# Nanobody design against a bacterial SnoaL-like domain-containing protein

Target sequence: MMTHYSDNTLKVAHQGFEFFTQGLATGEWQKFLDMLTEDFTFWFPMGEFHGLNVGKERAKEFFTYVSESFHTGIQISSLDRVTSNETTVVFEFRDEGLFLGKPYKNRVAVSFDVRGDKICSYREYFGSDGKSN

Starting nanobody, numbered sequentially like the target: EVQLVESGGGLVQPGGSLRLSCAASGFTLRYQAMSWVRQAPGKGLEWVSYIEMLFGIINYADSVKGRFTISRDNSKNTLYLQMNSLRAEDTASYYCARISPDTGEPDVWGQGTLVTVSS

Backbone model:
């Protein structure tokens, strides 16, 4: 059975998600960045980082940009669902904070691909939150 | 020292075009939300346009939609406003402003550049 691969994938992804959560809340990204492979890629749906982004230095730029836009941090208010296969874990969560000084709340899905004891790929999905409700 | 310096204003006929520039110094424009704001003679301030690029949010006042385009060149640390199909009511001093990441309100302003639209 494939349980061995799923257990490792979930373990690595949950550790990565914990450091990701700490990065969002505090702007301290080094622990999360240390979990990334050298060939790490991330996908973001809009803005300056739209599309495929390659490398840990690019990831550091992105996460720094996030923290600069959310000076008081982003708090994960709910982890709604975790779904996985042998290599991939998807975290569906709600977060909130102040985006450029204005209230922000969202539903977000982040996908981690795991290779060995590290994360090799990150994909982020979210809906529009520019509407009240 | 943090500064914004506007340029590119001038006299233009109705239907014409101008491109305004806003050179930033003392900070990296790349990470900032920025706005253009105008003040017609004898009037209050009117917000014109907004750009931030984490989420790629670009907005325009209804009075300028379809005619004005905000953009920036991060390698030159410069914000732009392309103004097309200019009308007499676009006559104003145009200011660029940096939007505070803490408050969401302008915290740095340029000195402005005058645009006059007249026959």
């Amino acid at each position: 059975m494939m349980t061995h691969y799923s257990d490792n994938t979930l373990k690595v992804a949950h550790q990565g998600f914990e450091f990701f959560t700490q990065g969002l809340a505090t702007g301290e990204w080094q622990k999360f960045l240390d979990m990334l492979t050298e060939d790490f890629t991330f996908w973001f749906p809009m803005g300056e980082f739209h599309g495929l982004n390659v490398g840990k230095e690019r990831a550091k730029e992105f996460f720094t940009y996030v923290s600069e836009s959310f000076h008081t941090g982003i708090q994960i208010s709910s982890l709604d669902r975790v779904t996985s296969n042998e290599t991939t874990v998807v975290f569906e969560f709600r977060d909130e904070g102040l985006f450029l000084g204005k209230p922000y709340k969202n539903r977000v899905a982040v996908s981690f691909d795991v290779r060995g004891d590290k994360i090799c790929s990150y994909r982020e999905y979210f809906g529009s939150d520019g509407k009240s409700n | 020292e943090v500064q914004l310096v506007e340029s590119g204003g001038g006299l233009v006929q109705p239907g014409g075009s101008l491109r305004l520039s806003c050179a930033a110094s003392g900070f990296t424009l790349r990470y900032q939300a920025m706005s253009w704001v105008r003040q017609a003679p004898g009037k209050g301030l009117e917000w014109v346009s907004y750009i931030e690029m984490l989420f790629g949010i670009i907005n325009y006042a209804d009075s300028v939609k379809g005619r004005f385009t905000i953009s920036r060149d991060n390698s030159k640390n410069t914000l732009y406003l392309q103004m097309n199909s200019l009308r007499a009511e676009d006559t104003a001093s145009y200011y660029c402003a940096r939007i505070s990441p803490d408050t969401g309100e302008p915290d740095v302003w340029g000195q402005g550049t005058l645009v006059t639209v007249s026959s």

All structures and binding effects here were computed, not measured.

## CDR2 and the target's aromatic residues

The first candidate, G56L/T103S, lowered predicted affinity. Binder position 56 in CDR2 only grazed target G47, and position 103 in CDR3 only grazed target L100 and G101, both before and after mutation. Binder A33 and Y50 gained packing against L100, so the contacts did not explain the decrease.

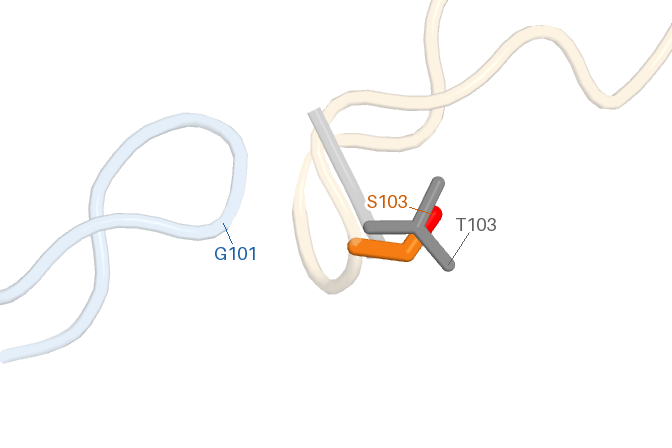
T103S beside target G101, with the old side chain gray, the new one orange and target residues blue. Here and below, any dashes link polar atoms that lie close in one sampled model; the text follows the consensus of the predictions, so the two can differ.

Y31F/F55T was predicted to be severely damaging, and no reliable binding mode emerged. In the parent, CDR1 residue Y31 lay against target Y65, while CDR2 residue F55 nestled among target F44, M46, F70, F99 and F126. A small, polar threonine probably could not fill that hydrophobic space, although Y31F may have contributed.

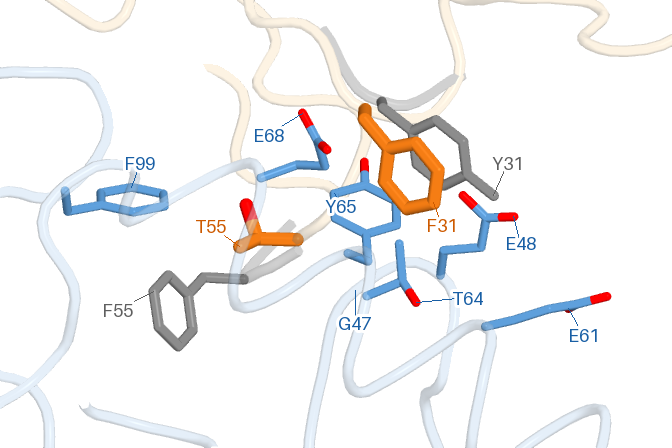
Y31F/F55T overlaid on the parent's pose, near target E48, E61, Y65 and F99.

With L54D/T103V, predicted affinity fell sharply and the binder's placement became uncertain. Binder L54 had packed against target F44, Y65 and V66. Burying a charged aspartate there would be costly, a likelier cause than the change at the peripheral T103.

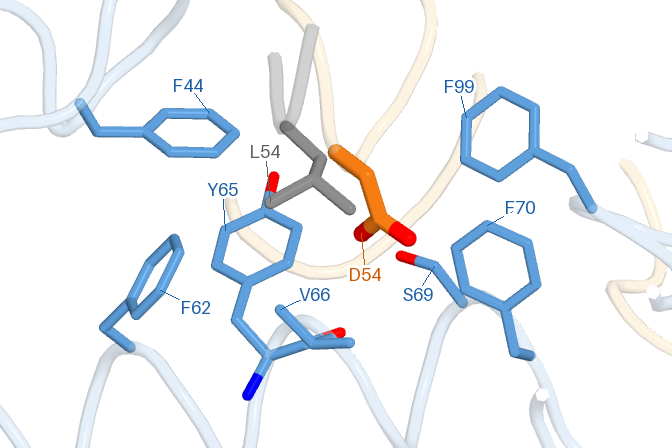
L54D overlaid on the parent's pose, among target F44, Y65, V66 and F70.

E52D/F55N was also predicted to be very damaging, leaving no trustworthy complex. It shortened CDR2 residue E52, which had rested on target F99 and L100, and replaced the F55 ring with a polar amide. Losing that ring again plausibly mattered most.

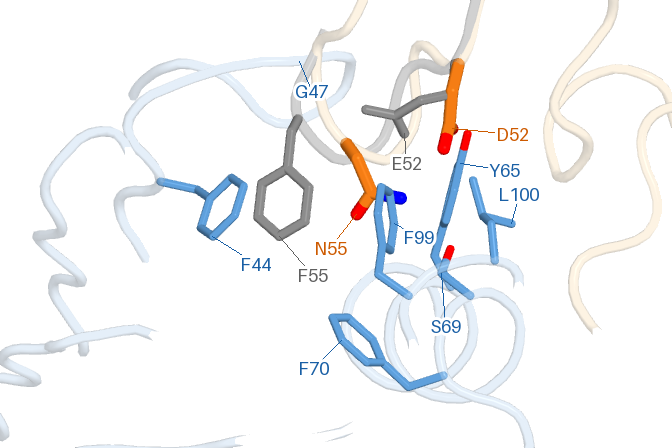
E52D/F55N overlaid on the parent's pose, near target F44, F70, F99 and L100.

## CDR2 and CDR3 around target F99

L54F/P101Y increased predicted affinity and became the parent. Binder F54 kept leucine's contacts, extended to target S69, F70 and F99, and made a backbone hydrogen bond to Y65. In CDR3, Y101 retained proline's backbone bond to target G101, added one to L100, and packed against S69, F99 and L100. Binder E52 lost its L100 contact. Broader packing by either ring could explain the gain.

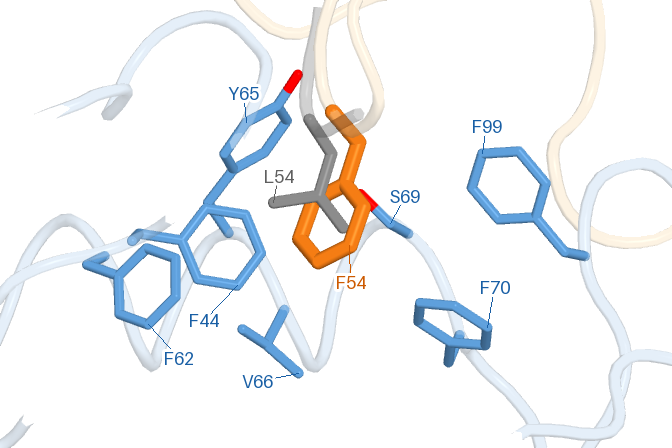
L54F among target F44, Y65, V66, S69, F70 and F99.

Predicted affinity dropped steeply with E52Y/G56F, which could not be placed with confidence. Binder E52 had leaned on target F99, and G56 had skimmed G47. The added rings may have crowded the loop, or CDR2 may have needed glycine's backbone freedom.

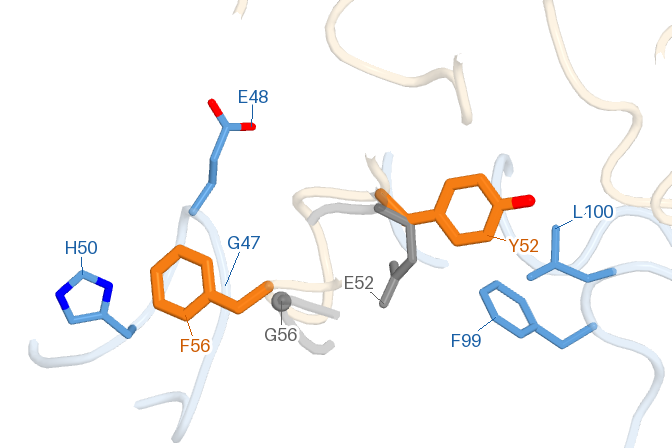
E52Y/G56F near target G47, E48, F99 and L100.

## The target loops at E48 and G101

M53V/Y101R was predicted to be damaging. Binder V53 kept methionine's backbone bond to target E48 but no longer packed against G47. R101 reached target E68 and kept the backbone bond to G101, but gave up tyrosine's other contacts. Binder G104 took over the bond to L100, while Y31 lost packing against E61. Reduced packing may have outweighed any benefit from bringing arginine near a glutamate.

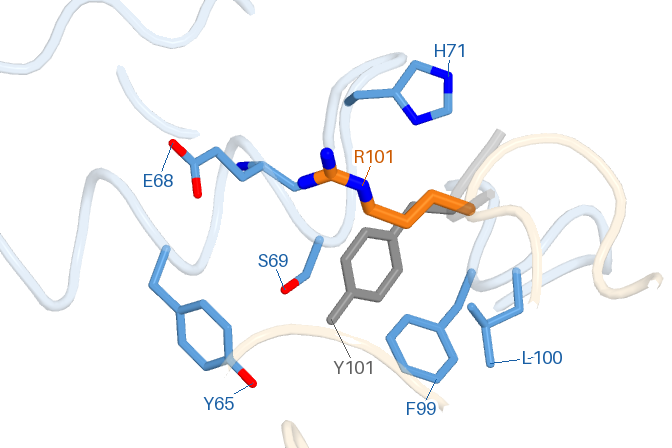
Y101R near target E68, S69, F99 and L100.

For M53H/T103Q, the predicted decrease was large, with no dependable binding mode. Binder M53 had lain against target G47 with its backbone bonded to E48, and a rigid histidine ring may have fitted poorly so close to that loop. T103 had made little contact, but its replacement could also have mattered.

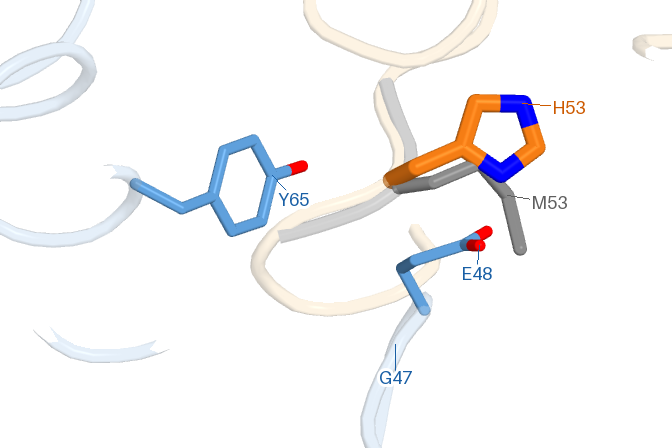
M53H beside target G47, E48 and Y65.

Y31L/Q32R/M53N/D102T was predicted to be advantageous and was carried forward. Binder L31 kept tyrosine's packing against target F49 and Y65, and traded its E61 contacts for one with E48. N53 left G47 but kept the backbone bond to E48, adding packing and another hydrogen bond there. Framework N74 also bonded to E48.

Binder position 32 made no lasting contact before or after, and T102 stayed against target H71 without aspartate's hydrogen bond. Binder Y101 gained E68 while losing F99 and its backbone bonds, and G104 bonded to L100. The richer network around E48 may have helped, as may a more positive binder charge facing these glutamates, but no mutation was isolated.

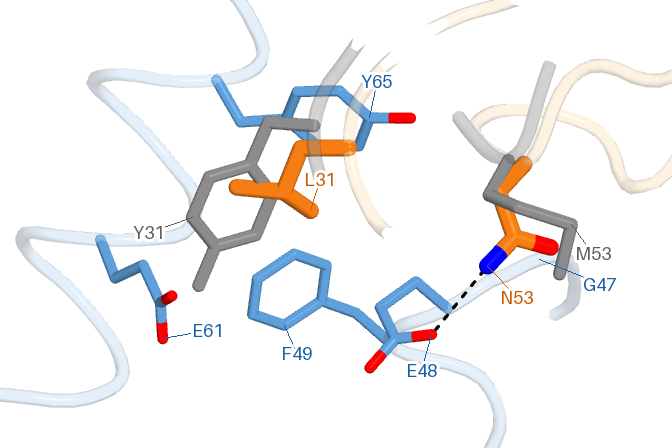
Y31L and M53N near target G47, E48, F49, E61 and Y65.

L31F/N53S reduced predicted affinity. Binder F31 still touched target F49 and Y65 but exchanged E48 for E61, and the shorter S53 kept only the backbone bond to E48. A looser hold on E48 was a plausible cause, despite binder Y101 regaining its backbone bond to target G101.

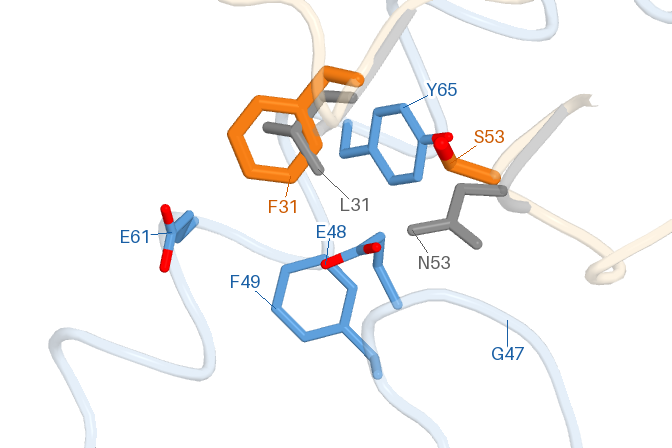
L31F/N53S near target E48, F49, E61 and Y65.

## The hydrophobic patch and its rim

F54W/F55M was predicted to be strongly damaging, although both residues remained hydrophobic. Binder W54 kept most of phenylalanine's contacts but lost target V66. M55 retained F126 and gained M46, but lost F70, F99 and Y104. Elsewhere, binder Y101 gained a hydrogen bond to E68 and L31 left E48. The patch appeared to demand a particular shape as well as nonpolar character.

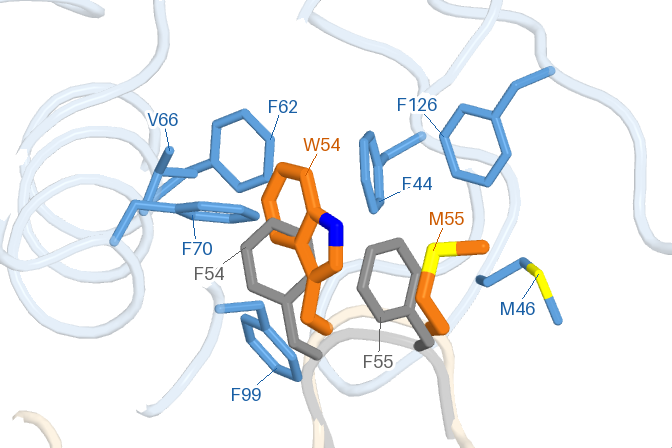
F54W/F55M among target F44, M46, V66, F70, F99 and F126.

A large fall in predicted affinity followed L31F/E52Y, with no credible placement of the binder. L31 had contacted target E48, F49 and Y65, and E52 had contacted F99. F31 had been accommodated alongside S53, whereas both candidates carrying Y52 lost a defined pose, which cast more suspicion on the tyrosine.

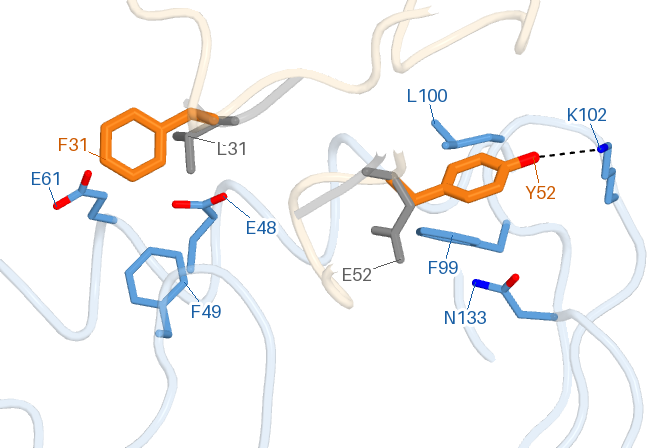
L31F/E52Y near target E48, F49, F99 and L100.

F55Q/T103N was predicted to be highly damaging and gave no convincing complex. Binder F55 had sat against target F70, F99, Y104 and F126, while T103 only brushed L100, G101 and K102. Like threonine and asparagine before it, glutamine was probably too polar to replace the ring at 55.

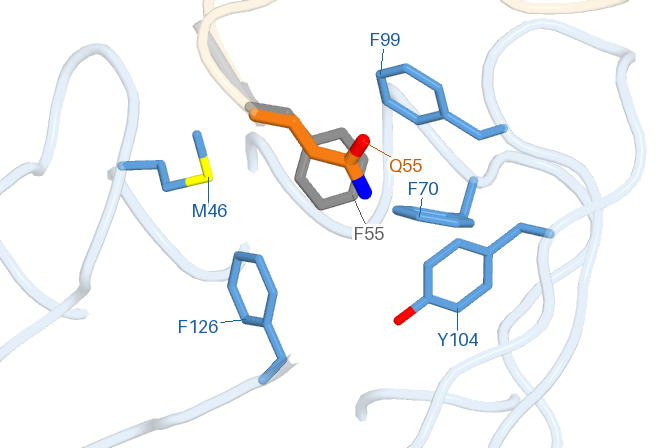
F55Q among target M46, F70, F99, Y104 and F126.

With A33G/G56I, predicted affinity decreased greatly. CDR1 position 33 remained at the fringe of target L100, and I56 packed against G47, which glycine had only skimmed. However, binder R30 lost its salt bridge to E61, along with an unfavorable approach to R58, and N74 lost its bond to E48. A branched residue at 56 or extra flexibility at 33 may have shifted the loops.

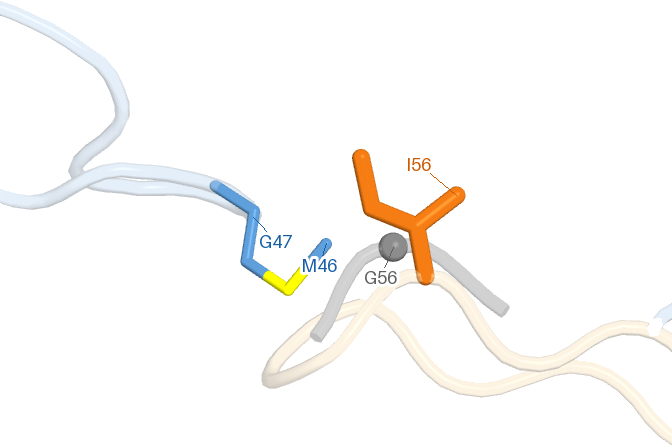
G56I beside target M46 and G47.

F54L/Y101N raised predicted affinity and was kept. The restored binder L54 lost target F70 but held F44, Y65, V66, F99 and the backbone bond to Y65. N101 gave up S69, stayed against E68 and L100, and hydrogen-bonded to the E68 backbone, a good match for a small amide at the rim. Framework R72 formed a salt bridge with E48, while L31 lost its packing and N53 its extra hydrogen bond there. The result suggested that large rings were unnecessary at 54 and 101.

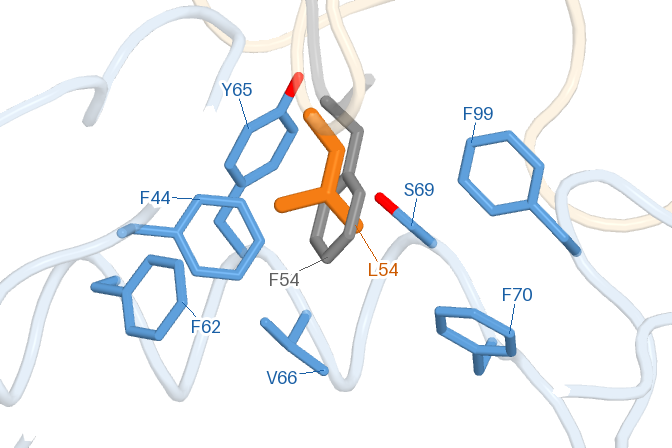
F54L among target F44, Y65, V66, F70 and F99.

## The interface as a whole

This last candidate was the best overall, with a confidently modelled interface and far higher predicted affinity than the start. It carried Y31L/Q32R/M53N/P101N/D102T.

Final sequence: EVQLVESGGGLVQPGGSLRLSCAASGFTLRLRAMSWVRQAPGKGLEWVSYIENLFGIINYADSVKGRFTISRDNSKNTLYLQMNSLRAEDTASYYCARISNTTGEPDVWGQGTLVTVSS

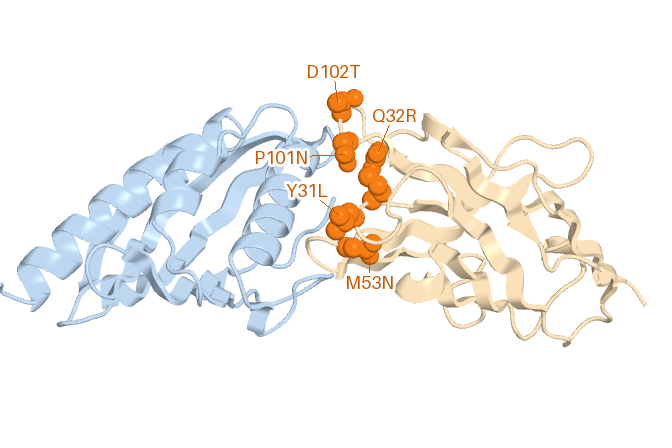
The final complex, with the target pale blue, the binder pale orange and side chains that differ from the start as orange spheres.

The predictions favor a hydrophobic CDR2 tip: leucine or phenylalanine at binder position 54 against target F44, Y65, V66 and F99, and phenylalanine at 55 against F70, F99 and F126. Beside it, they favor positive and polar partners for the target's glutamates. Binder R30 paired with E48 and E61, R72 with E48, and N74 and the N53 backbone hydrogen-bonded to E48.

At the rim, the favored binder had L31 on target F49 and Y65, E52 on F99, N101 at E68 and L100, T102 on H71, and G104 bonded to the L100 backbone.

The predictions argue against polar or charged residues at 54 and 55, the W54/M55 pair, tyrosine at 52 and bulky replacements for G56, and no candidate that changed T103 improved. Because mutations were always combined, these preferences for individual positions remain inferences.